The target is an ATP-dependent DNA ligase family profile domain-containing protein from Mesorhizobium.

Target sequence: MAERLAFIPPMTPKLAAMPPLGDGWIHEVKLDGYRAQVVINGPNDIQVFTKSGADWSPNFAGIVEAARGLEVENAIIDGEAVIVNAAGLPDFNAMQRMVRKDPYAAVLGAFDIMHLNGHDLRDIGCKARREMLFSIIKPNSRIQFSEALPGDAKSIFYLVEQAGLEGVVSKRIDSRYHGGPSSNWVKAKCWKRRPRPQR

Starting nanobody, numbered sequentially along the chain: QVQLVESGGGLVRTGGSLRLSCAASGSLLGSRRIKWYRQAPGLQREWIATIGSKSRTKYASSVEGRFTGSRENEETVYLYLNNLEPEDTAVYYCEVQNPLIFRSYWGQGTQVTVSS

Predicted structure:
């Protein structure tokens, strides 16, 4: 039954002090922007939703245009919309300021896919979903694939912290996708990005 | 930081072959996908290949079947150019994207010239 695809409540990570250890995890930069879900129901029916399900397609017209270029029948793609500064870092203040002024300013750092060409992918493991996502992403696109970082969890976290980035999101390699909080996704914020304890 | 050096270009006849290499250094580059581009005189830089793992390797339609990439090790990627045509004449560049930020590093390029 091929129904029109609709917004899916996004999977959200559980907060932890440190990224989880072990070979069963992949680690990605925690991008500092707006959670964005791209829903494609054909070349003339593309929407971009915020984390809460609000339709912000006009604010993300550049991402809508990039999604049209993916040459898919339909899809649901999960990612983070970011604006990068001159140093190449995500700049959340620029994102807040510019999202209403320049609908072509943001890049989507795509990290998951829940539907592709009539197939629900949510019961496929995280690694497999990411490989399908990579296979459809075009070069030089405003939709870019968010690469898993090489190395062990501690080395990755240190490097992300030294680069001044927000943190790391760690995902179980074989985990399914489901909306809402999940212990299969873990976020760890770098020390300077954490709230300070009150004394 | 990351240093990229392309090499292996040269002059060959139509139908000839070359092997280009991209040598990259830096602690963040191990196992990373490397992209190849080329730029013919007066034209814009054109993506031609992404060299990664088997499932993450892609080629532009203009070179598919003729160009083949492989990774030698964590610092060196090769691009084999076969059945070269005069239209393949260009400066060839490799690029690696910093996985921590949306920033790319480029080499200086290597010239490939294909004569009739």

Every structure and outcome here was predicted by a model, and no binding was measured.

## Variant 1: I101T

The first swap replaced Ile101 in the binder's CDR3. Its contacts were unknown, since the model could not place the starting design reliably.

The variant ranked far better and became the reference. Thr101 rested against the target's Gly88 and Leu89. A smaller, more polar side chain may suit this loop, where glycine leaves the backbone accessible.

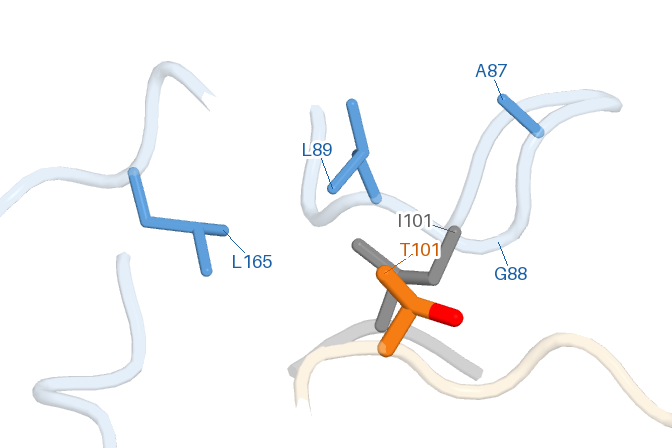
I101T beside target Ala87, Gly88, Leu89 and Leu165, with the old side chain gray, the new one orange and target residues blue. Only one of the repeated predictions is pictured each time, with dashes for its possible hydrogen bonds; the text counts only contacts that most of the models share.

## Variant 2: R32Y/S55G

In CDR1, Arg32 lay against the target's Pro150. In CDR2, Ser55 hydrogen-bonded to the target's Glu131.

With both swapped, the design was far less likely to bind, by the model, and had no dependable placement. Losing arginine's charge or serine's hydroxyl could each have mattered.

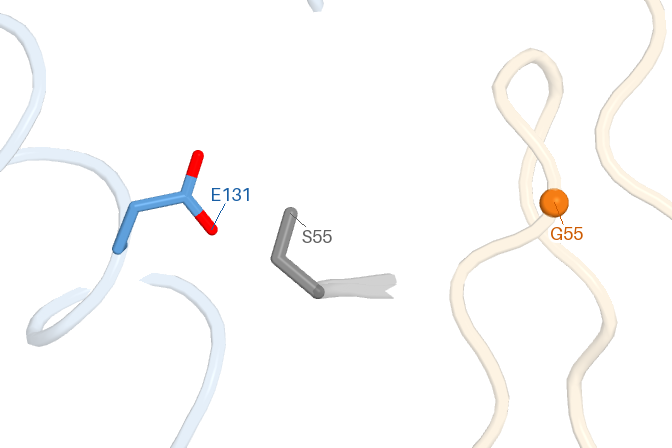
S55G near target Glu131, with the variant laid onto the earlier design's pose.

## Variant 3: S31I/R33S

Both swaps fell in CDR1. Ser31 had no consistent partner, while Arg33 only grazed the target's Phe145 and Glu147.

This pair ranked better and was carried forward. Neither new residue made steady contact, but the binder's Arg32 gained a salt bridge to target Glu147 and a hydrogen bond to the Ala148 backbone. At target Glu131, the binder's Arg56 lost a salt bridge, and Ser55 traded its hydrogen bond for packing. The benefit may have come from this rearrangement, though neither swap can be credited alone.

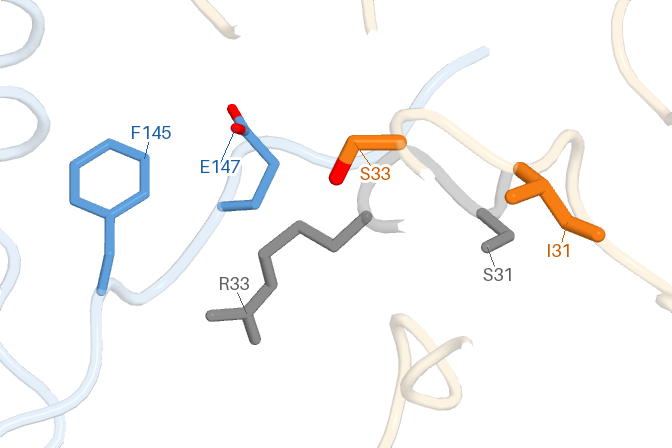
S31I and R33S with target Phe145 and Glu147.

## Variant 4: F102W

Phe102 in CDR3 nestled among the target's Leu31, Val82, Val84 and Gln144, with a backbone-to-backbone hydrogen bond to Gly88.

Tryptophan ranked about the same, so the reference kept phenylalanine. The larger ring reached target Val107 and Gly109 but gave up Gln144 and the Gly88 bond. Gains and losses in this greasy pocket may have canceled.

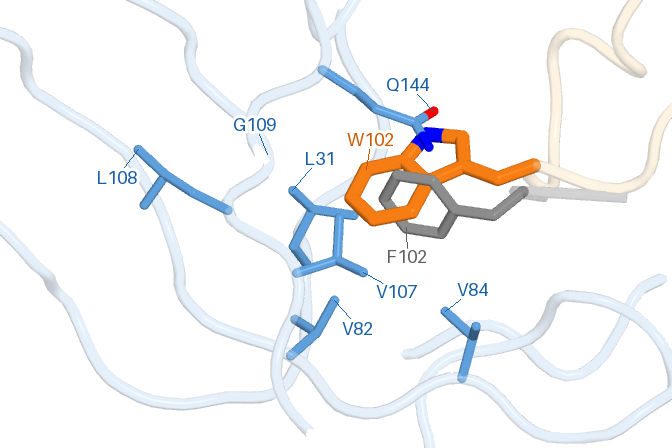
F102W among target Leu31, Val82, Val84, Val107, Leu108, Gly109 and Gln144.

## Variant 5: T50R

Thr50 in CDR2 just brushed the target's Phe134.

Arginine here made binding less likely, by the model. It packed against Phe134 and formed a salt bridge with target Glu147, while the binder's Lys58 gained a hydrogen bond to the target's Ser135 backbone. However, binder Arg32 lost its bonds to Glu147 and Ala148, and Arg56 stopped packing against Glu147. The newcomer probably competed for an acid that was already well paired.

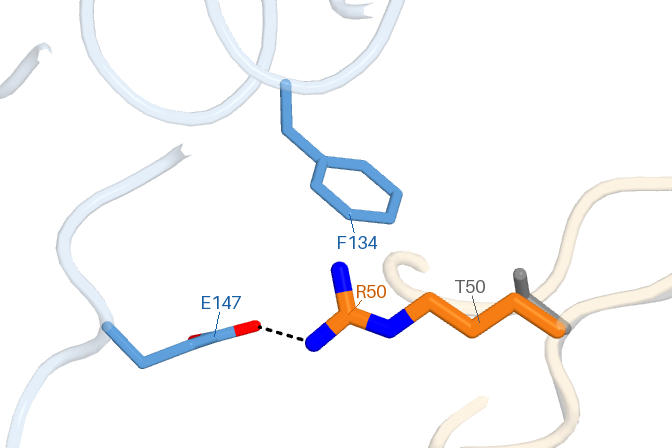
T50R with target Phe134 and Glu147.

## Variant 6: R103N

Arg103 in CDR3 leaned on the target's Ala87.

The asparagine variant ranked better and took over as the reference. Asn103 hydrogen-bonded to the backbone of target Ala86 and Ala87, and the binder's Phe102 gained packing against Gly88. A short amide seems better matched to this uncharged stretch of loop than a long, charged side chain.

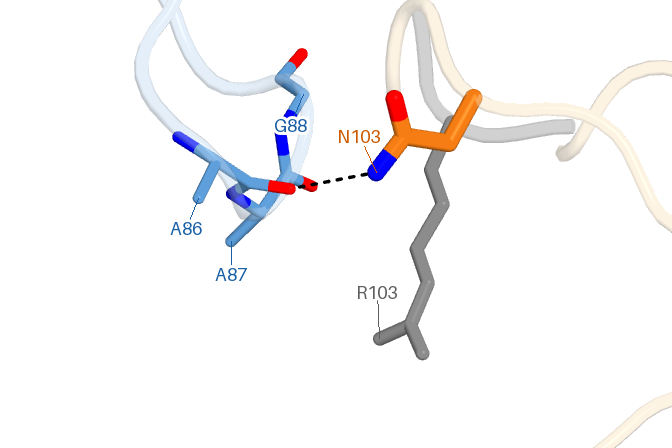
R103N beside target Ala86, Ala87 and Gly88.

## Variant 7: R56Q

Arg56 in CDR2 lay against the target's Phe134 and Phe145 and formed a salt bridge with Glu147. It also sat near the target's positively charged Arg130.

By the model, the glutamine variant was less likely to bind. Only the Phe134 contact survived. The salt bridge and arginine's longer reach apparently outweighed any repulsion from Arg130.

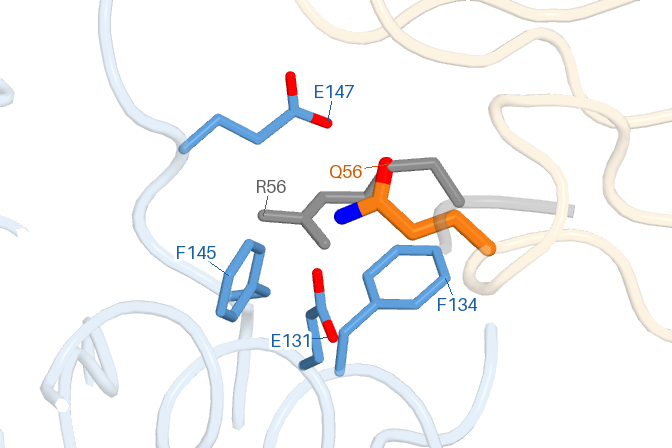
R56Q with target Glu131, Phe134, Phe145 and Glu147.

## Variant 8: F102V

In the current reference, the binder's Phe102 touched target Leu31, Val82, Val84, Gly88, Val107, Gly109 and Gln144, and kept its backbone bond to Gly88.

Valine ranked far worse, and the model no longer settled on a binding arrangement. Though hydrophobic, valine is probably too short to fill a pocket that accommodated both aromatic rings.

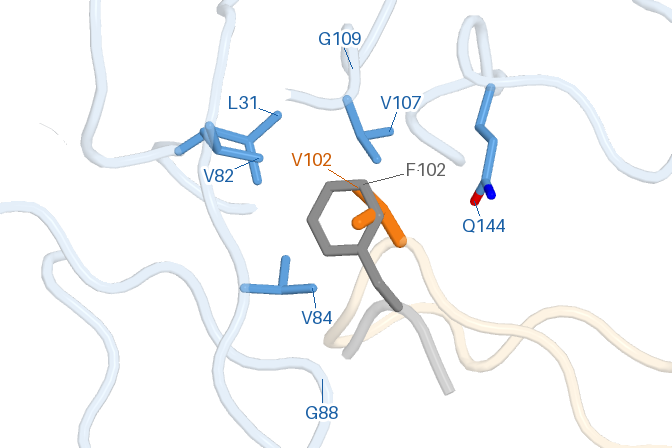
F102V among target Leu31, Val82, Val84, Gly88, Val107, Gly109 and Gln144.

## Variant 9: S53T/F102W

Ser53 in CDR2 made no lasting contact with the target, while the binder's Phe102 occupied the hydrophobic pocket.

Together, the swaps ranked worse. Thr53 found no partner either. Trp102 kept most pocket contacts and the backbone bond, but no longer packed against target Gly88, and binder Asn103 lost its bond to target Ala86. The bigger ring may have nudged CDR3, although the threonine could also be responsible.

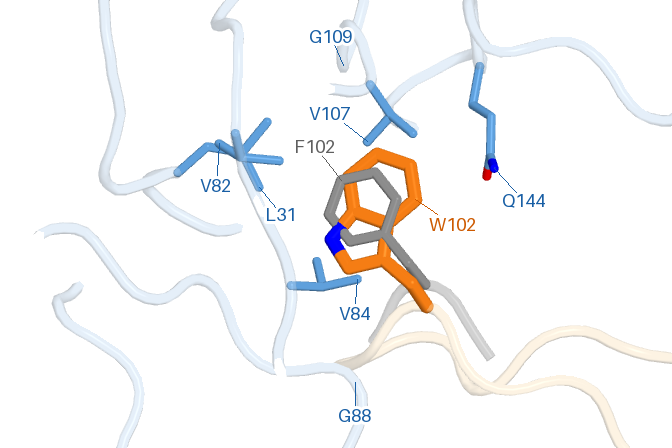
F102W among target Leu31, Val82, Val84, Gly88, Val107, Gly109 and Gln144.

## Variant 10: R32Y/F102W

Here tryptophan at the binder's pocket position was paired with a swap of Arg32. That arginine packed against target Glu147 and Pro150, formed a salt bridge with Glu147, and hydrogen-bonded to the backbone of Ala148 and Leu149.

The combination was less likely to bind, by the model. Tyr32 only rested against Glu147, and Trp102 lost target Val84, Gly88 and Gln144. The binder's Pro99 gained contact with target Leu149, but its Leu29 left Pro150 and its Asn103 let go of Ala86. Losing arginine's polar network is a plausible cause, though both swaps shed contacts.

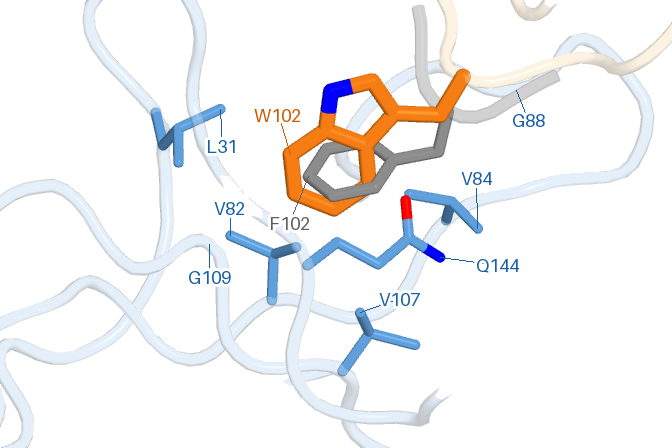
F102W with target Leu31, Val82, Val84, Gly88, Val107, Gly109 and Gln144.

## Variant 11: P99V

Pro99 in CDR3 made glancing contact with the target's Val29 and Leu149.

The swap ranked worse. Val99 packed against Leu149, but the binder's Leu29 lost target Pro150. Proline restricts the backbone, so its value may lie in shaping the loop.

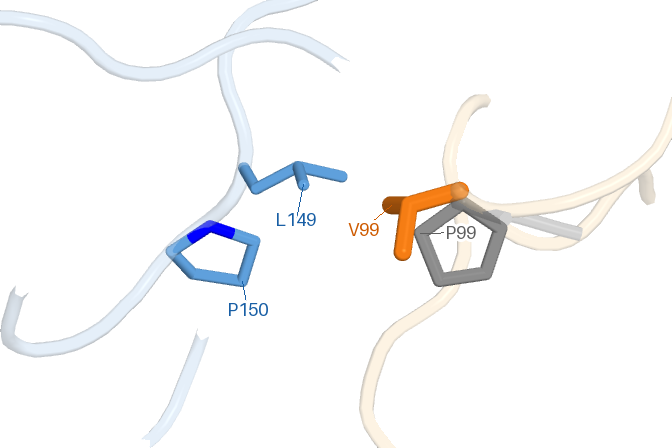
P99V near target Leu149 and Pro150.

## Variant 12: Q97Y

Gln97, at the base of CDR3, only skimmed the target's Gln144.

Tyrosine left the design far less likely to bind, by the model, with no reliable position on the target. So faint an original contact does not explain the drop, though a bulky ring might have disturbed the loop.

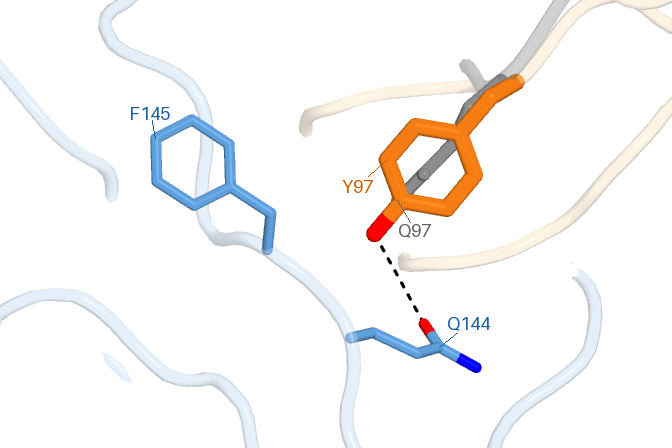
Q97Y near target Gln144 and Phe145.

## Variant 13: Q97L

The same binder glutamine, lightly touching target Gln144, was changed to leucine.

This ranked worse, though less severely than tyrosine. Leu97 had no stable target contact. Both replacements removed an amide, hinting that it matters here, with tyrosine's bulk perhaps an added burden.

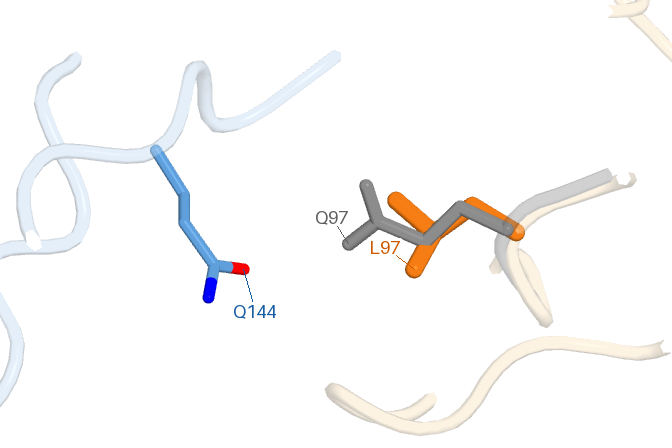
Q97L near target Gln144.

## Variant 14: S53T/R56Q

This CDR2 pair changed Ser53, which had no regular partner, and Arg56, which engaged target Phe134, Phe145 and Glu147.

The variant ranked far worse. Gln56 again kept only Phe134, and Thr53 made no steady contact. R56Q alone had cost less against the same reference, so S53T seems to have added a penalty that the contacts do not explain.

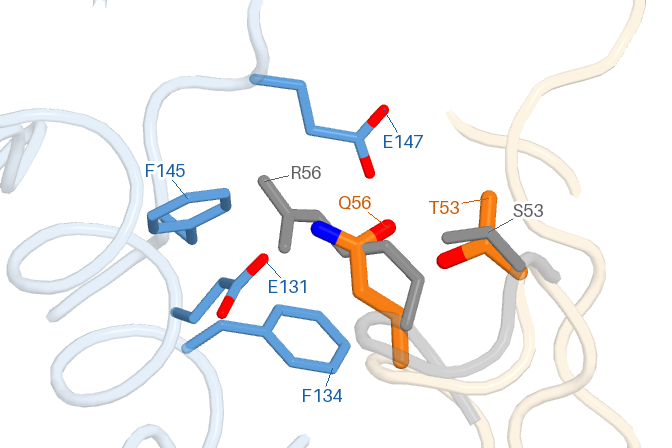
S53T and R56Q with target Glu131, Phe134, Phe145 and Glu147.

## Variant 15: R32W

The binder's Arg32, which engaged the target from Glu147 through Pro150, was swapped on its own.

With tryptophan, binding was less likely, by the model. Trp32 held no consistent contact. The binder's Leu29, Ser55 and Phe102 also lost their packing against target Pro150, Glu131 and Gly88, respectively. Like tyrosine, tryptophan cannot form a salt bridge, and the distant losses suggest that arginine helped position the whole binder.

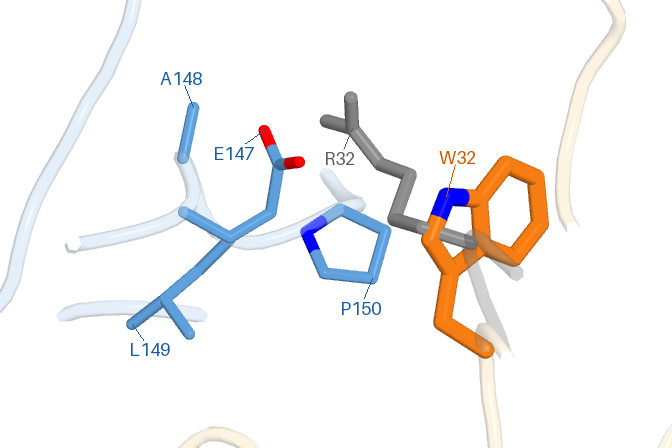
R32W with target Glu147, Ala148, Leu149 and Pro150.

## What this target wants

The best design was variant 6, carrying S31I/R33S/I101T/R103N. It ranked far better than the start, with a moderately confident predicted interface.

Final sequence: QVQLVESGGGLVRTGGSLRLSCAASGSLLGIRSIKWYRQAPGLQREWIATIGSKSRTKYASSVEGRFTGSRENEETVYLYLNNLEPEDTAVYYCEVQNPLTFNSYWGQGTQVTVSS

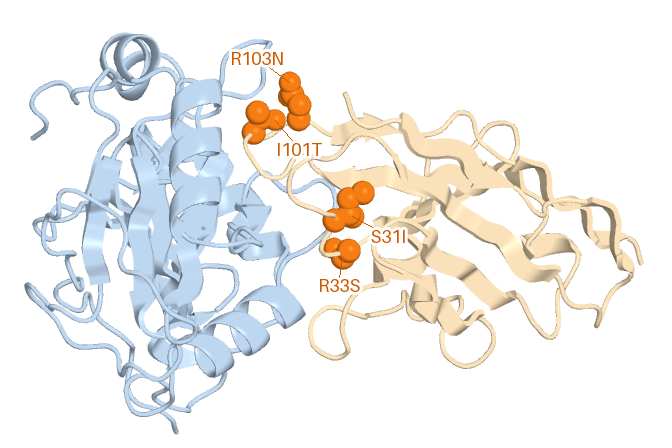
The final complex, with the target pale blue, the binder pale orange and side chains that differ from the start as orange spheres.

The predictions favor an aromatic ring at binder position 102, in the pocket lined by target Leu31, Val82, Val84 and Val107. Phenylalanine suited it, and tryptophan offered no gain. On either side, they favor the small, polar Thr101 and Asn103 along the target's Ala86 to Leu89 loop. They also favor arginines at binder positions 32 and 56, both paired with target Glu147.

Other modelled contacts, not tested by swaps, surrounded these. Binder Leu29 and Leu100 covered the hydrophobic surface around target Leu159, Lys58 bonded to the backbone of target Phe134 and Ile137, and framework Tyr37 and Trp47 met target Asn140 and Pro139.

The predictions argue against shrinking binder residue 102, putting aromatics at 32, neutralizing 56 or crowding target Glu147 with another arginine. They also favor keeping the binder's Gln97, Pro99 and probably Ser53, which seemed to matter despite having little or no contact with the target.